Fitting a nanobody to the helices and loop of a LuxR-type protein

The site on this target, an HTH luxR-type domain-containing protein from Streptosporangiaceae, posed a mixed chemical problem. Its helices placed nonpolar side chains beside charges of both signs, while a neighbouring loop offered leucines, prolines and exposed backbone. A binder had to cover the greasy surfaces without leaving buried polar groups short of partners.

Target sequence: MTREDAVLAEPAVLSIPKLTEPAEYKMTPREMAVLTLLDEGLTAYAISRRLGIKEATVIKHKENIYRKLAVHDRVTALRKARHLGLLPPFTHENDAPRGPSTPVG

Starting nanobody sequence: EVQLVESGGGLVQAGGSLGLSCSASGLTVSDSYNGWYRQAPGKQREFVARIIFEGVTSYADTVKGRFTISRDNAKNTVYLQMNSLKPEDTAVYYCSSYQPGGRDYWGQGTLVTVSS

Backbone model:
């Protein structure tokens, strides 16, 4: 019964909250779709057209995403989402994957 | 253990069509970002198509209108239908999957050669 106490005594670890705080940022599939389209640079209107829903509904999803991430703007939301691993490490606009560079031929 | 296995590559004449499949095990494609990338000889790997949550799709400008990504959740498989193929589409095609909070996974690649 000392596991959590020992964790609190750990030195400041590089921020890897996606590994130590399970389910704290639980997004719905619709919220994940909206988040991803925000990362692609789409406006709320463009997202509404892409998803076939009302723009007001997209705005509500954005508000829920921001609330769940405890942020107030798009730039901070996307930065935090990527830090948490909710978004891939590269975007559609950066189409050259970084990480593993081992094409097997 | 996660595995992605591509199939469907081959030799095809310009103007022809070819369908690629990416069969996944050890993960659920509907819970992942799924994509196709390609790498031509001497070039960097480039984005081709992605399908994400709620079935939302995105395409590179060079393939829009010719390629279609799709997903069959029951078969846990991602597809890339390639129509109106051009010699510049010649490349090794890789499927990819990224699980939120996890890591990316890649298939072995399948060669597509488009002859004029």
């Amino acid at each position: 019964m000392t596991r959590e106490d020992a964790v609190l005594a750990e030195p400041a670890v590089l921020s890897i909250p996606k590994l130590t705080e399970p389910a704290e940022y639980k997004m719905t599939p619709r919220e994940m779709a909206v988040l991803t389209l925000l990362d692609e640079g789409l406006t709320a209107y463009a997202i509404s057209r892409r998803l076939g829903i009302k723009e007001a509904t997209v705005i509500k999803h954005k508000e829920n995403i921001y609330r769940k991430l405890a942020v107030h703007d798009r730039v901070t939301a996307l930065r935090k989402a990527r830090h948490l691993g909710l978004l891939p490490p590269f975007t559609h606009e950066n189409d050259a994957p970084r990480g593993p560079s081992t094409p097997v031929g | 253990e996660v595995q992605l296995v591509e199939s469907g590559g081959g030799l095809v004449q310009a103007g022809g069509s070819l369908g690629l499949s990416c069969s996944a095990s050890g993960l659920t494609v509907s819970d992942s970002y799924n994509g196709w990338y390609r790498q031509a000889p001497g070039k960097q790997r480039e984005f081709v198509a992605r399908i994400i949550f709620e079935g939302v799709t995105s395409y590179a400008d060079t393939v829009k209108g010719r390629f279609t990504i799709s997903r069959d959740n029951a078969k846990n498989t991602v597809y890339l239908q390639m129509n109106s193929l051009k010699p510049e589409d010649t490349a090794v095609y890789y499927c990819s999957s990224y699980q939120p909070g996890g890591r990316d996974y890649w298939g072995q690649g399948t060669l597509v050669t488009v002859s004029s």

All structures and binding changes described here were computed from predicted interfaces, not measured. Numbering is sequential along each chain and follows no antibody scheme. Each candidate was made from, and compared with, the working design, meaning the best one so far.

The first candidate carried S58→K in CDR2, where the serine had hydrogen-bonded to target E40. The predicted consequence was stronger binding, and this became the working design. The lysine only grazed E40, but the pose shifted and binder Y98 gained a hydrogen bond to the backbone of target L87. The benefit may have come from that resettling, or from having a positive charge near the glutamate.

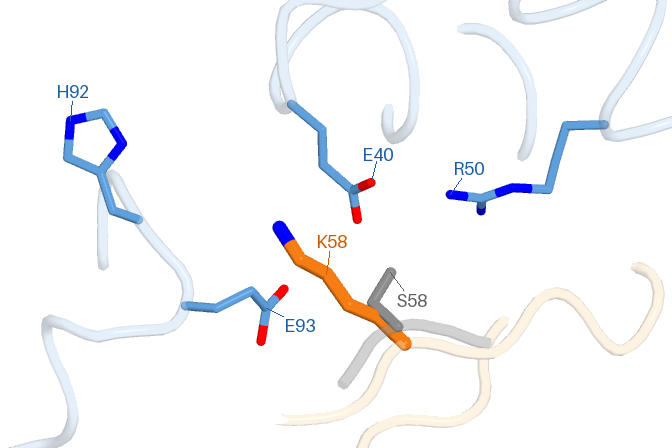
S58→K near target E40, R50, H92 and E93, with the old side chain in gray, the new one in orange and target residues in blue. The close-ups each come from a single predicted structure, whose polar contacts are dashed; some don't hold up in repeat predictions, and the text doesn't count them.

Next came K58→S/D104→E. The lysine lay at the edge of target E40, and D104 in CDR3 had no steady partner. In this variant the modelled interaction was weakened, so it was dropped. S58 recovered its hydrogen bond, while E104 lay against target F90 and formed a salt bridge with target R98. These attractive contacts apparently did not make up for undoing the earlier substitution, although E104 may have had its own cost.

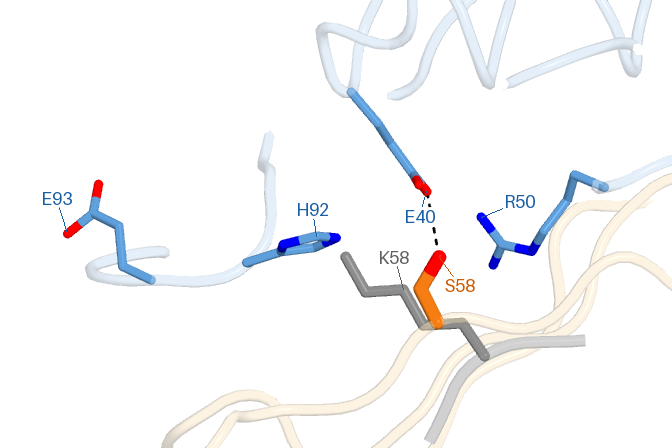
K58→S with target E40, R50, H92 and E93.

R50→H/P100→W replaced an arginine that formed salt bridges with target E40 and E93, and a proline resting on target M32 and L86. Under this variant, interaction was predicted to be strongly disfavoured, and the working design stayed. No reliable pose emerged. Histidine is shorter than arginine and mostly neutral, while tryptophan adds bulk and removes proline's backbone restraint, so either could have been responsible.

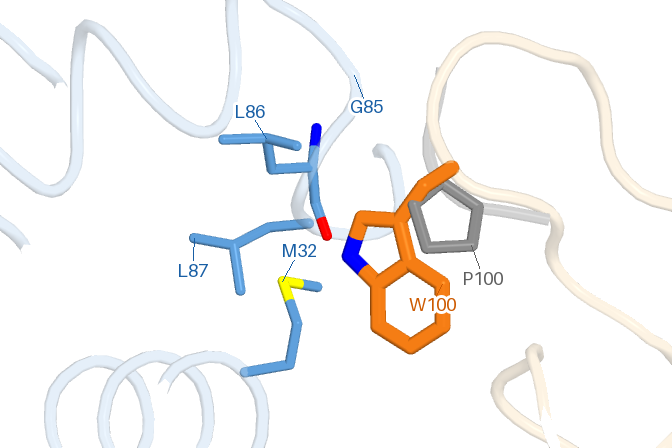
P100→W laid onto the earlier design's pose, with target M32, G85, L86 and L87.

S32→A removed a hydroxyl from a CDR1 residue with no lasting target contact. Here predicted binding held about level, and the substitution was not adopted. The pose moved, but alanine found no partner either, suggesting that the hydroxyl mattered little.

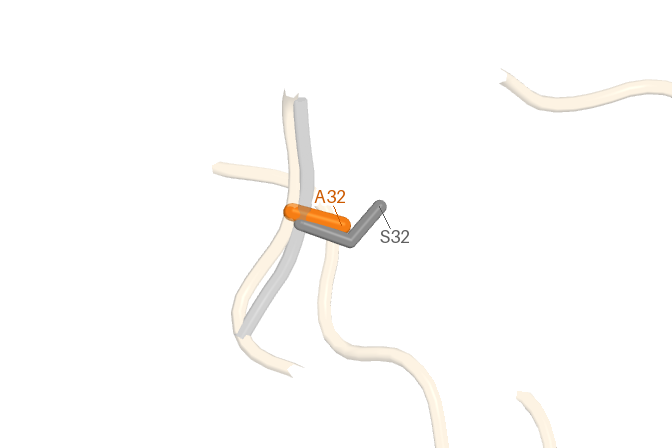
S32→A, with no target residue close enough to draw.

Y33→R/T57→A changed a threonine that brushed target R50 and a well-connected CDR1 tyrosine. Y33 lay against target M32, T36, L87 and P88, and hydrogen-bonded to T36 and the L86 backbone. The computed consequence was much weaker binding, and the pair was discarded. The complex could not be modelled with confidence. A flexible, charged arginine was plausibly a poor replacement for a ring on this largely nonpolar surface, though its effect was not separated from that of A57.

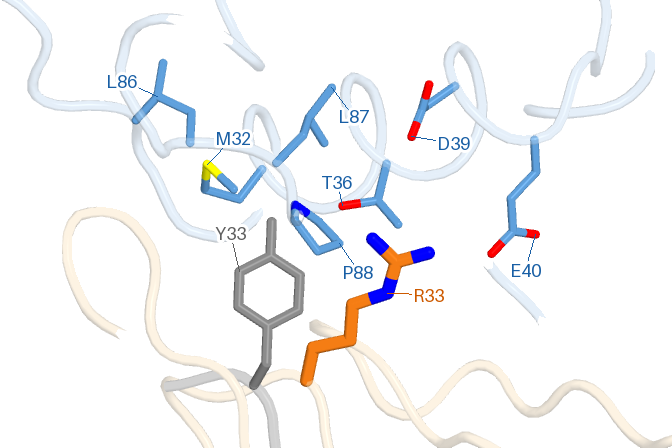
Y33→R with target M32, T36, D39, E40, L86, L87 and P88.

I52→A/G55→D altered two CDR2 residues, an isoleucine that leaned on target T36 and a glycine with no steady contact. In this variant the predicted interaction was strengthened, and both substitutions were carried forward. A52 scarcely reached T36 and D55 had no partner, but binder V56 gained contact with target L37. Less bulk at 52 or altered backbone preferences at 55 may have helped CDR2 settle against the helix.

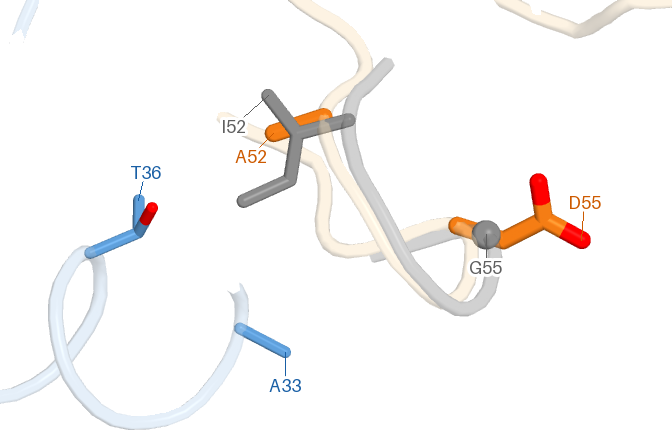
I52→A/G55→D with target A33 and T36.

Q99→R replaced a CDR3 glutamine that only skimmed target G85. Interaction was expected to be essentially unaffected, and the glutamine stayed. The arginine made no lasting contact, so its charge probably had little to act on.

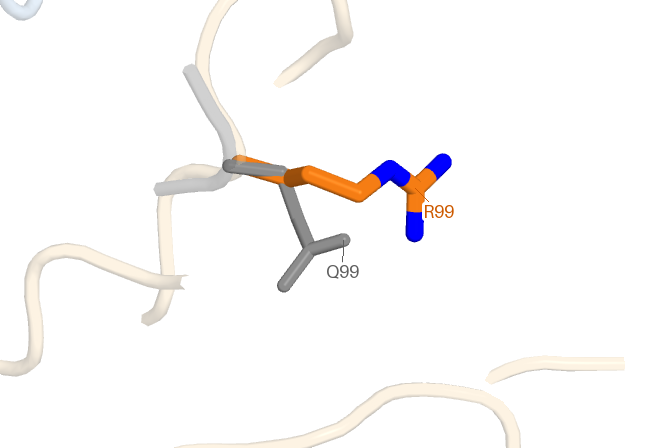
Q99→R, with no target residue near enough to show.

E54→D/Q99→L changed that same glutamine along with a CDR2 glutamate, which touched target R30 and A33 and formed a salt bridge with the former. For this pair predicted binding worsened, and neither was kept. D54 retained those contacts, L99 had no steady partner, and the pose shifted to bring binder P100 against target P22. Holding the salt bridge with a shorter side chain might have pulled the binder out of position, but the contacts did not clearly explain the loss.

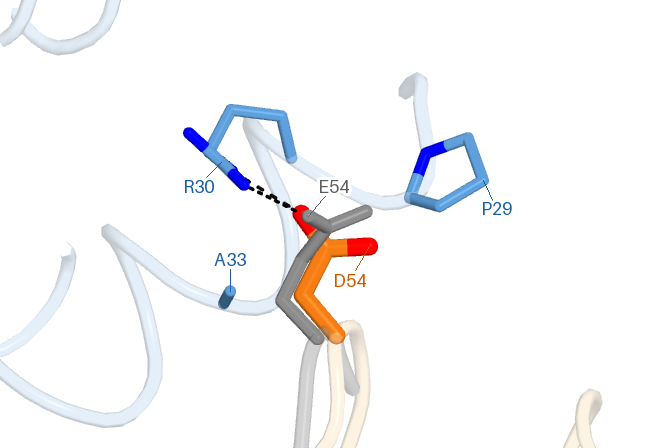
E54→D with target P29, R30 and A33.

F53→A/Y98→N exchanged two aromatic residues. F53 covered target M32 and A33, while Y98 lay along target G85, L87, P88 and P89 and hydrogen-bonded to the backbone of G85 and L87. The predicted consequence was greatly weakened binding, and the candidate was set aside. It had no trustworthy pose. The smaller side chains presumably gave up packing on both helix and loop, in unknown shares.

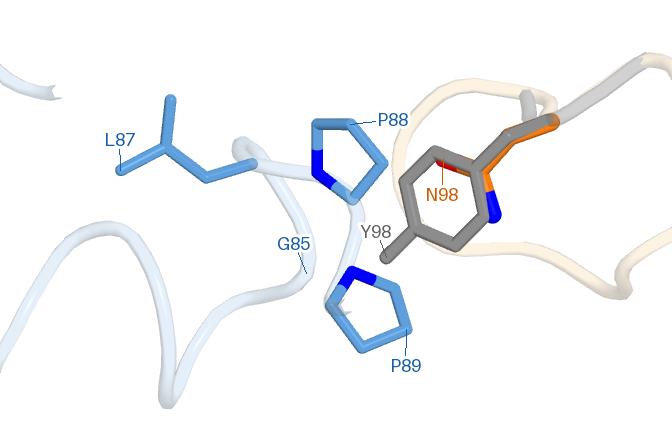
Y98→N laid onto the earlier design's pose, with target G85, L87, P88 and P89.

K58→Y/D104→S replaced the lysine bordering target E40 and an aspartate that still lacked a steady partner. In this variant the modelled interaction was severely weakened, and the working design stood. Y58 packed against target T36 and E40 and hydrogen-bonded to the T36 backbone, while S104 stayed unengaged. In the shifted pose, binder R50 lost its salt bridge to E40. The tyrosine may have crowded out a charge pair worth more than its own contacts.

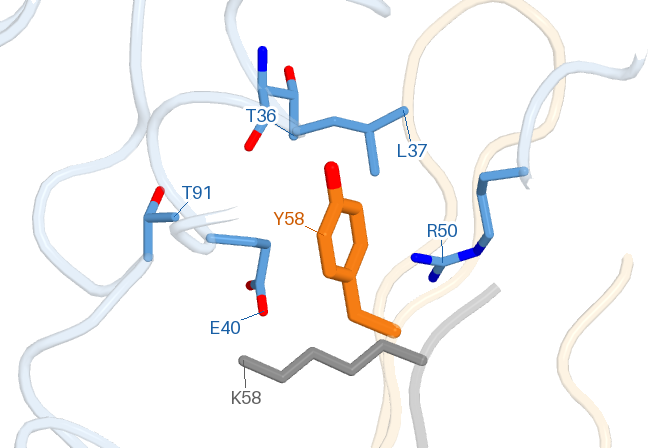
K58→Y with target T36, L37, E40, R50 and T91.

V29→F/S32→A changed two CDR1 residues, neither in steady contact with the target. Under this variant, interaction was predicted to be favoured, and it became the working design. Neither new side chain engaged the target, and as the pose shifted, binder P100 lost contact with target M32, so the contacts did not explain the gain. Since S32→A alone had been neutral in an earlier design, F29 or the combination may have reshaped CDR1.

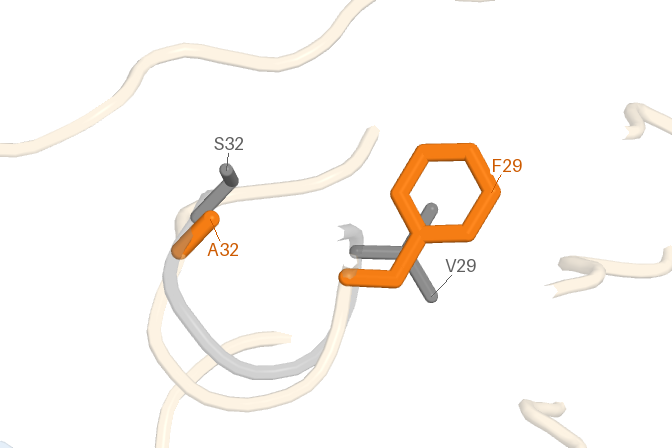
V29→F/S32→A, with no target residue within drawing range.

S30→R/D104→T replaced an unengaged CDR1 serine and an aspartate that by now touched and hydrogen-bonded to target H92. Here computed binding held roughly steady, and the pair was not retained. Neither new residue had a lasting partner, while binder Y33 gained packing with target L86 in a shifted pose. The H92 contact therefore seemed either minor or readily compensated.

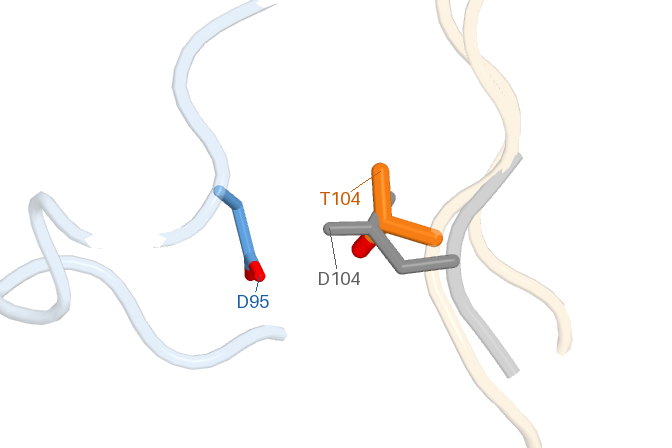
D104→T near target D95, with the old binder laid onto the new pose.

S30→R/Q99→R put arginines at two positions that had no steady contact in the working design. The predicted consequence was preserved binding, and the working design was unchanged. Neither arginine engaged the target. Binder P100 picked up target L86 while binder Y98 lost its packing against target L87, changes that may have roughly cancelled.

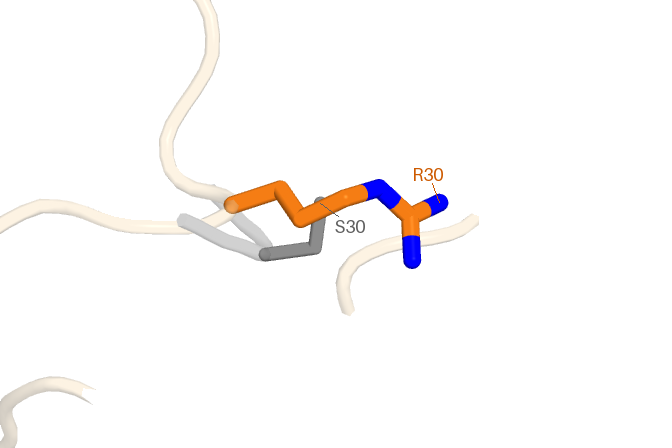
Binder S30→R, with no target residue close enough to draw.

F53→V/Y98→I put branched aliphatic side chains in place of the ring on target M32 and A33 and the ring along the target's G85 to P89 loop. In this variant the predicted interaction was drastically weakened, and it was rejected. No dependable pose was found. Together with F53→A/Y98→N, this suggested that hydrophobicity alone was insufficient, and that at least one position needed a ring's reach and flat face, or the tyrosine's hydrogen bonding.

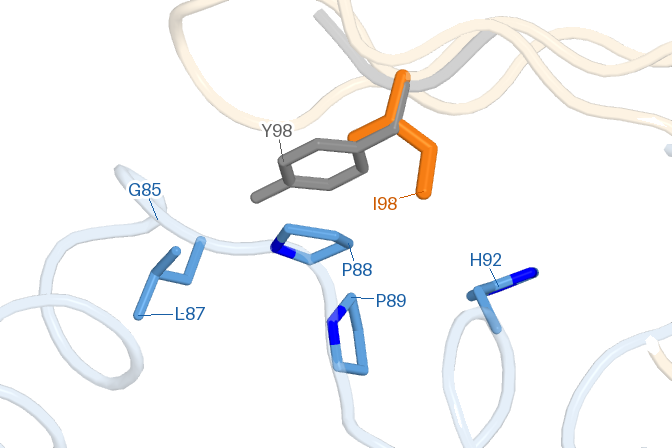
Y98→I laid onto the earlier design's pose, with target G85, L87, P88, P89 and H92.

R50→W changed only the binder arginine paired with target E40. Interaction was predicted to be disfavoured, so the arginine remained. The tryptophan lay against target T36 and E40, and in the shifted pose binder K58 formed a salt bridge with E40. Apparently neither the new packing nor the substitute bridge fully replaced arginine's pairing with the carboxylate.

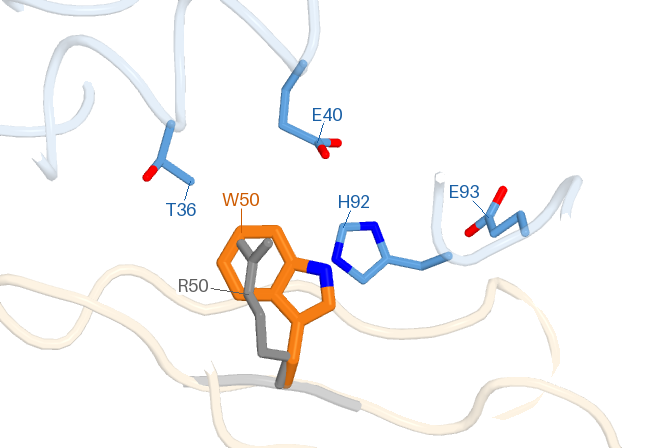
Binder R50→W with target T36, E40, H92 and E93.

Y33→W/V56→L enlarged two residues. The tyrosine touched target T36, L87 and P88 and hydrogen-bonded to T36 and the L86 backbone, while the valine touched target L37. For this pair modelled binding worsened, and it was not adopted. L56 reached target A33, L37, R50 and L51, but W33 kept only L87 and P88. As the pose moved, binder E54 also left target P29, and binder K58 left target E40. Losing the tyrosine's hydrogen bonds may have outweighed the extra packing, though the leucine could also have displaced the binder.

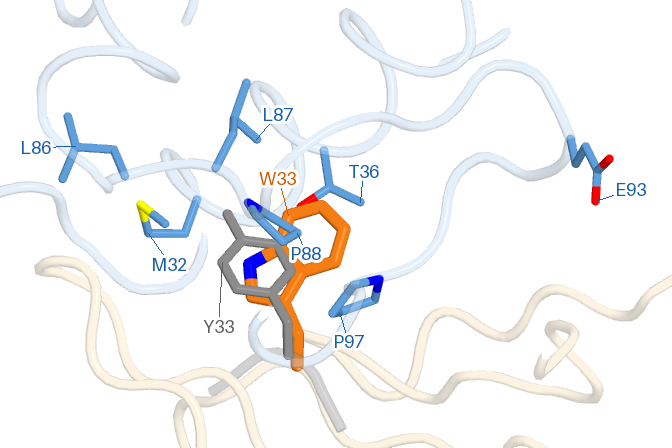
Y33→W with target M32, T36, L86, L87, P88, E93 and P97.

The best design overall carried V29→F/S32→A/I52→A/G55→D/S58→K. Its predicted binding was far better than that of the starting nanobody, and its interface was modelled with confidence.

Final sequence: EVQLVESGGGLVQAGGSLGLSCSASGLTFSDAYNGWYRQAPGKQREFVARIAFEDVTKYADTVKGRFTISRDNAKNTVYLQMNSLKPEDTAVYYCSSYQPGGRDYWGQGTLVTVSS

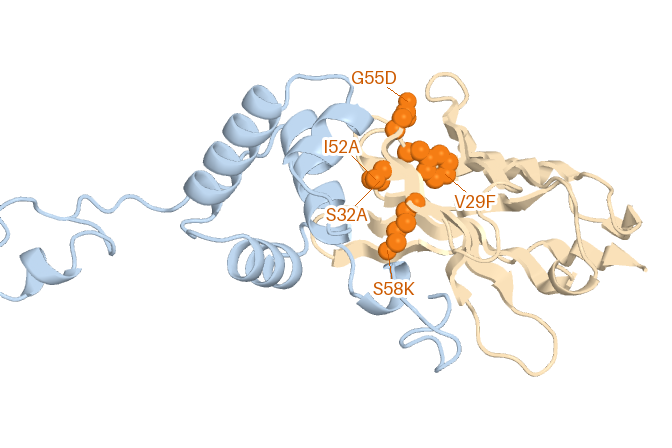
The whole final complex, with the target in pale blue, the binder in pale orange and side chains that differ from the start as orange spheres.

The predictions favoured a binder with aromatic rings on the target's nonpolar surfaces. Binder Y33 linked target T36 to the L86 to P88 stretch, binder Y98 lay along target G85, L87, P88 and P89, and binder F53 covered target M32 and A33. Both tyrosines combined packing with hydrogen bonds to the target's backbone, although all three rings were only ever changed in double substitutions. Matched charges flanked them, with binder R50 and K58 at target E40 and binder E54 at target R30. Binder V56 on target L37 and a backbone hydrogen bond from binder G101 to target G85 added support.

The predictions disfavoured candidates that replaced those rings, shortened the acid at binder position 54, or put a bulky aromatic at 50 or 58, even when new contacts appeared. Extra arginines at binder positions 30 and 99 brought no evident benefit. What they favoured was keeping the central rings and salt bridges while adjusting their surroundings, with lysine at 58, alanine at 52 together with aspartate at 55, and phenylalanine at 29 together with alanine at 32.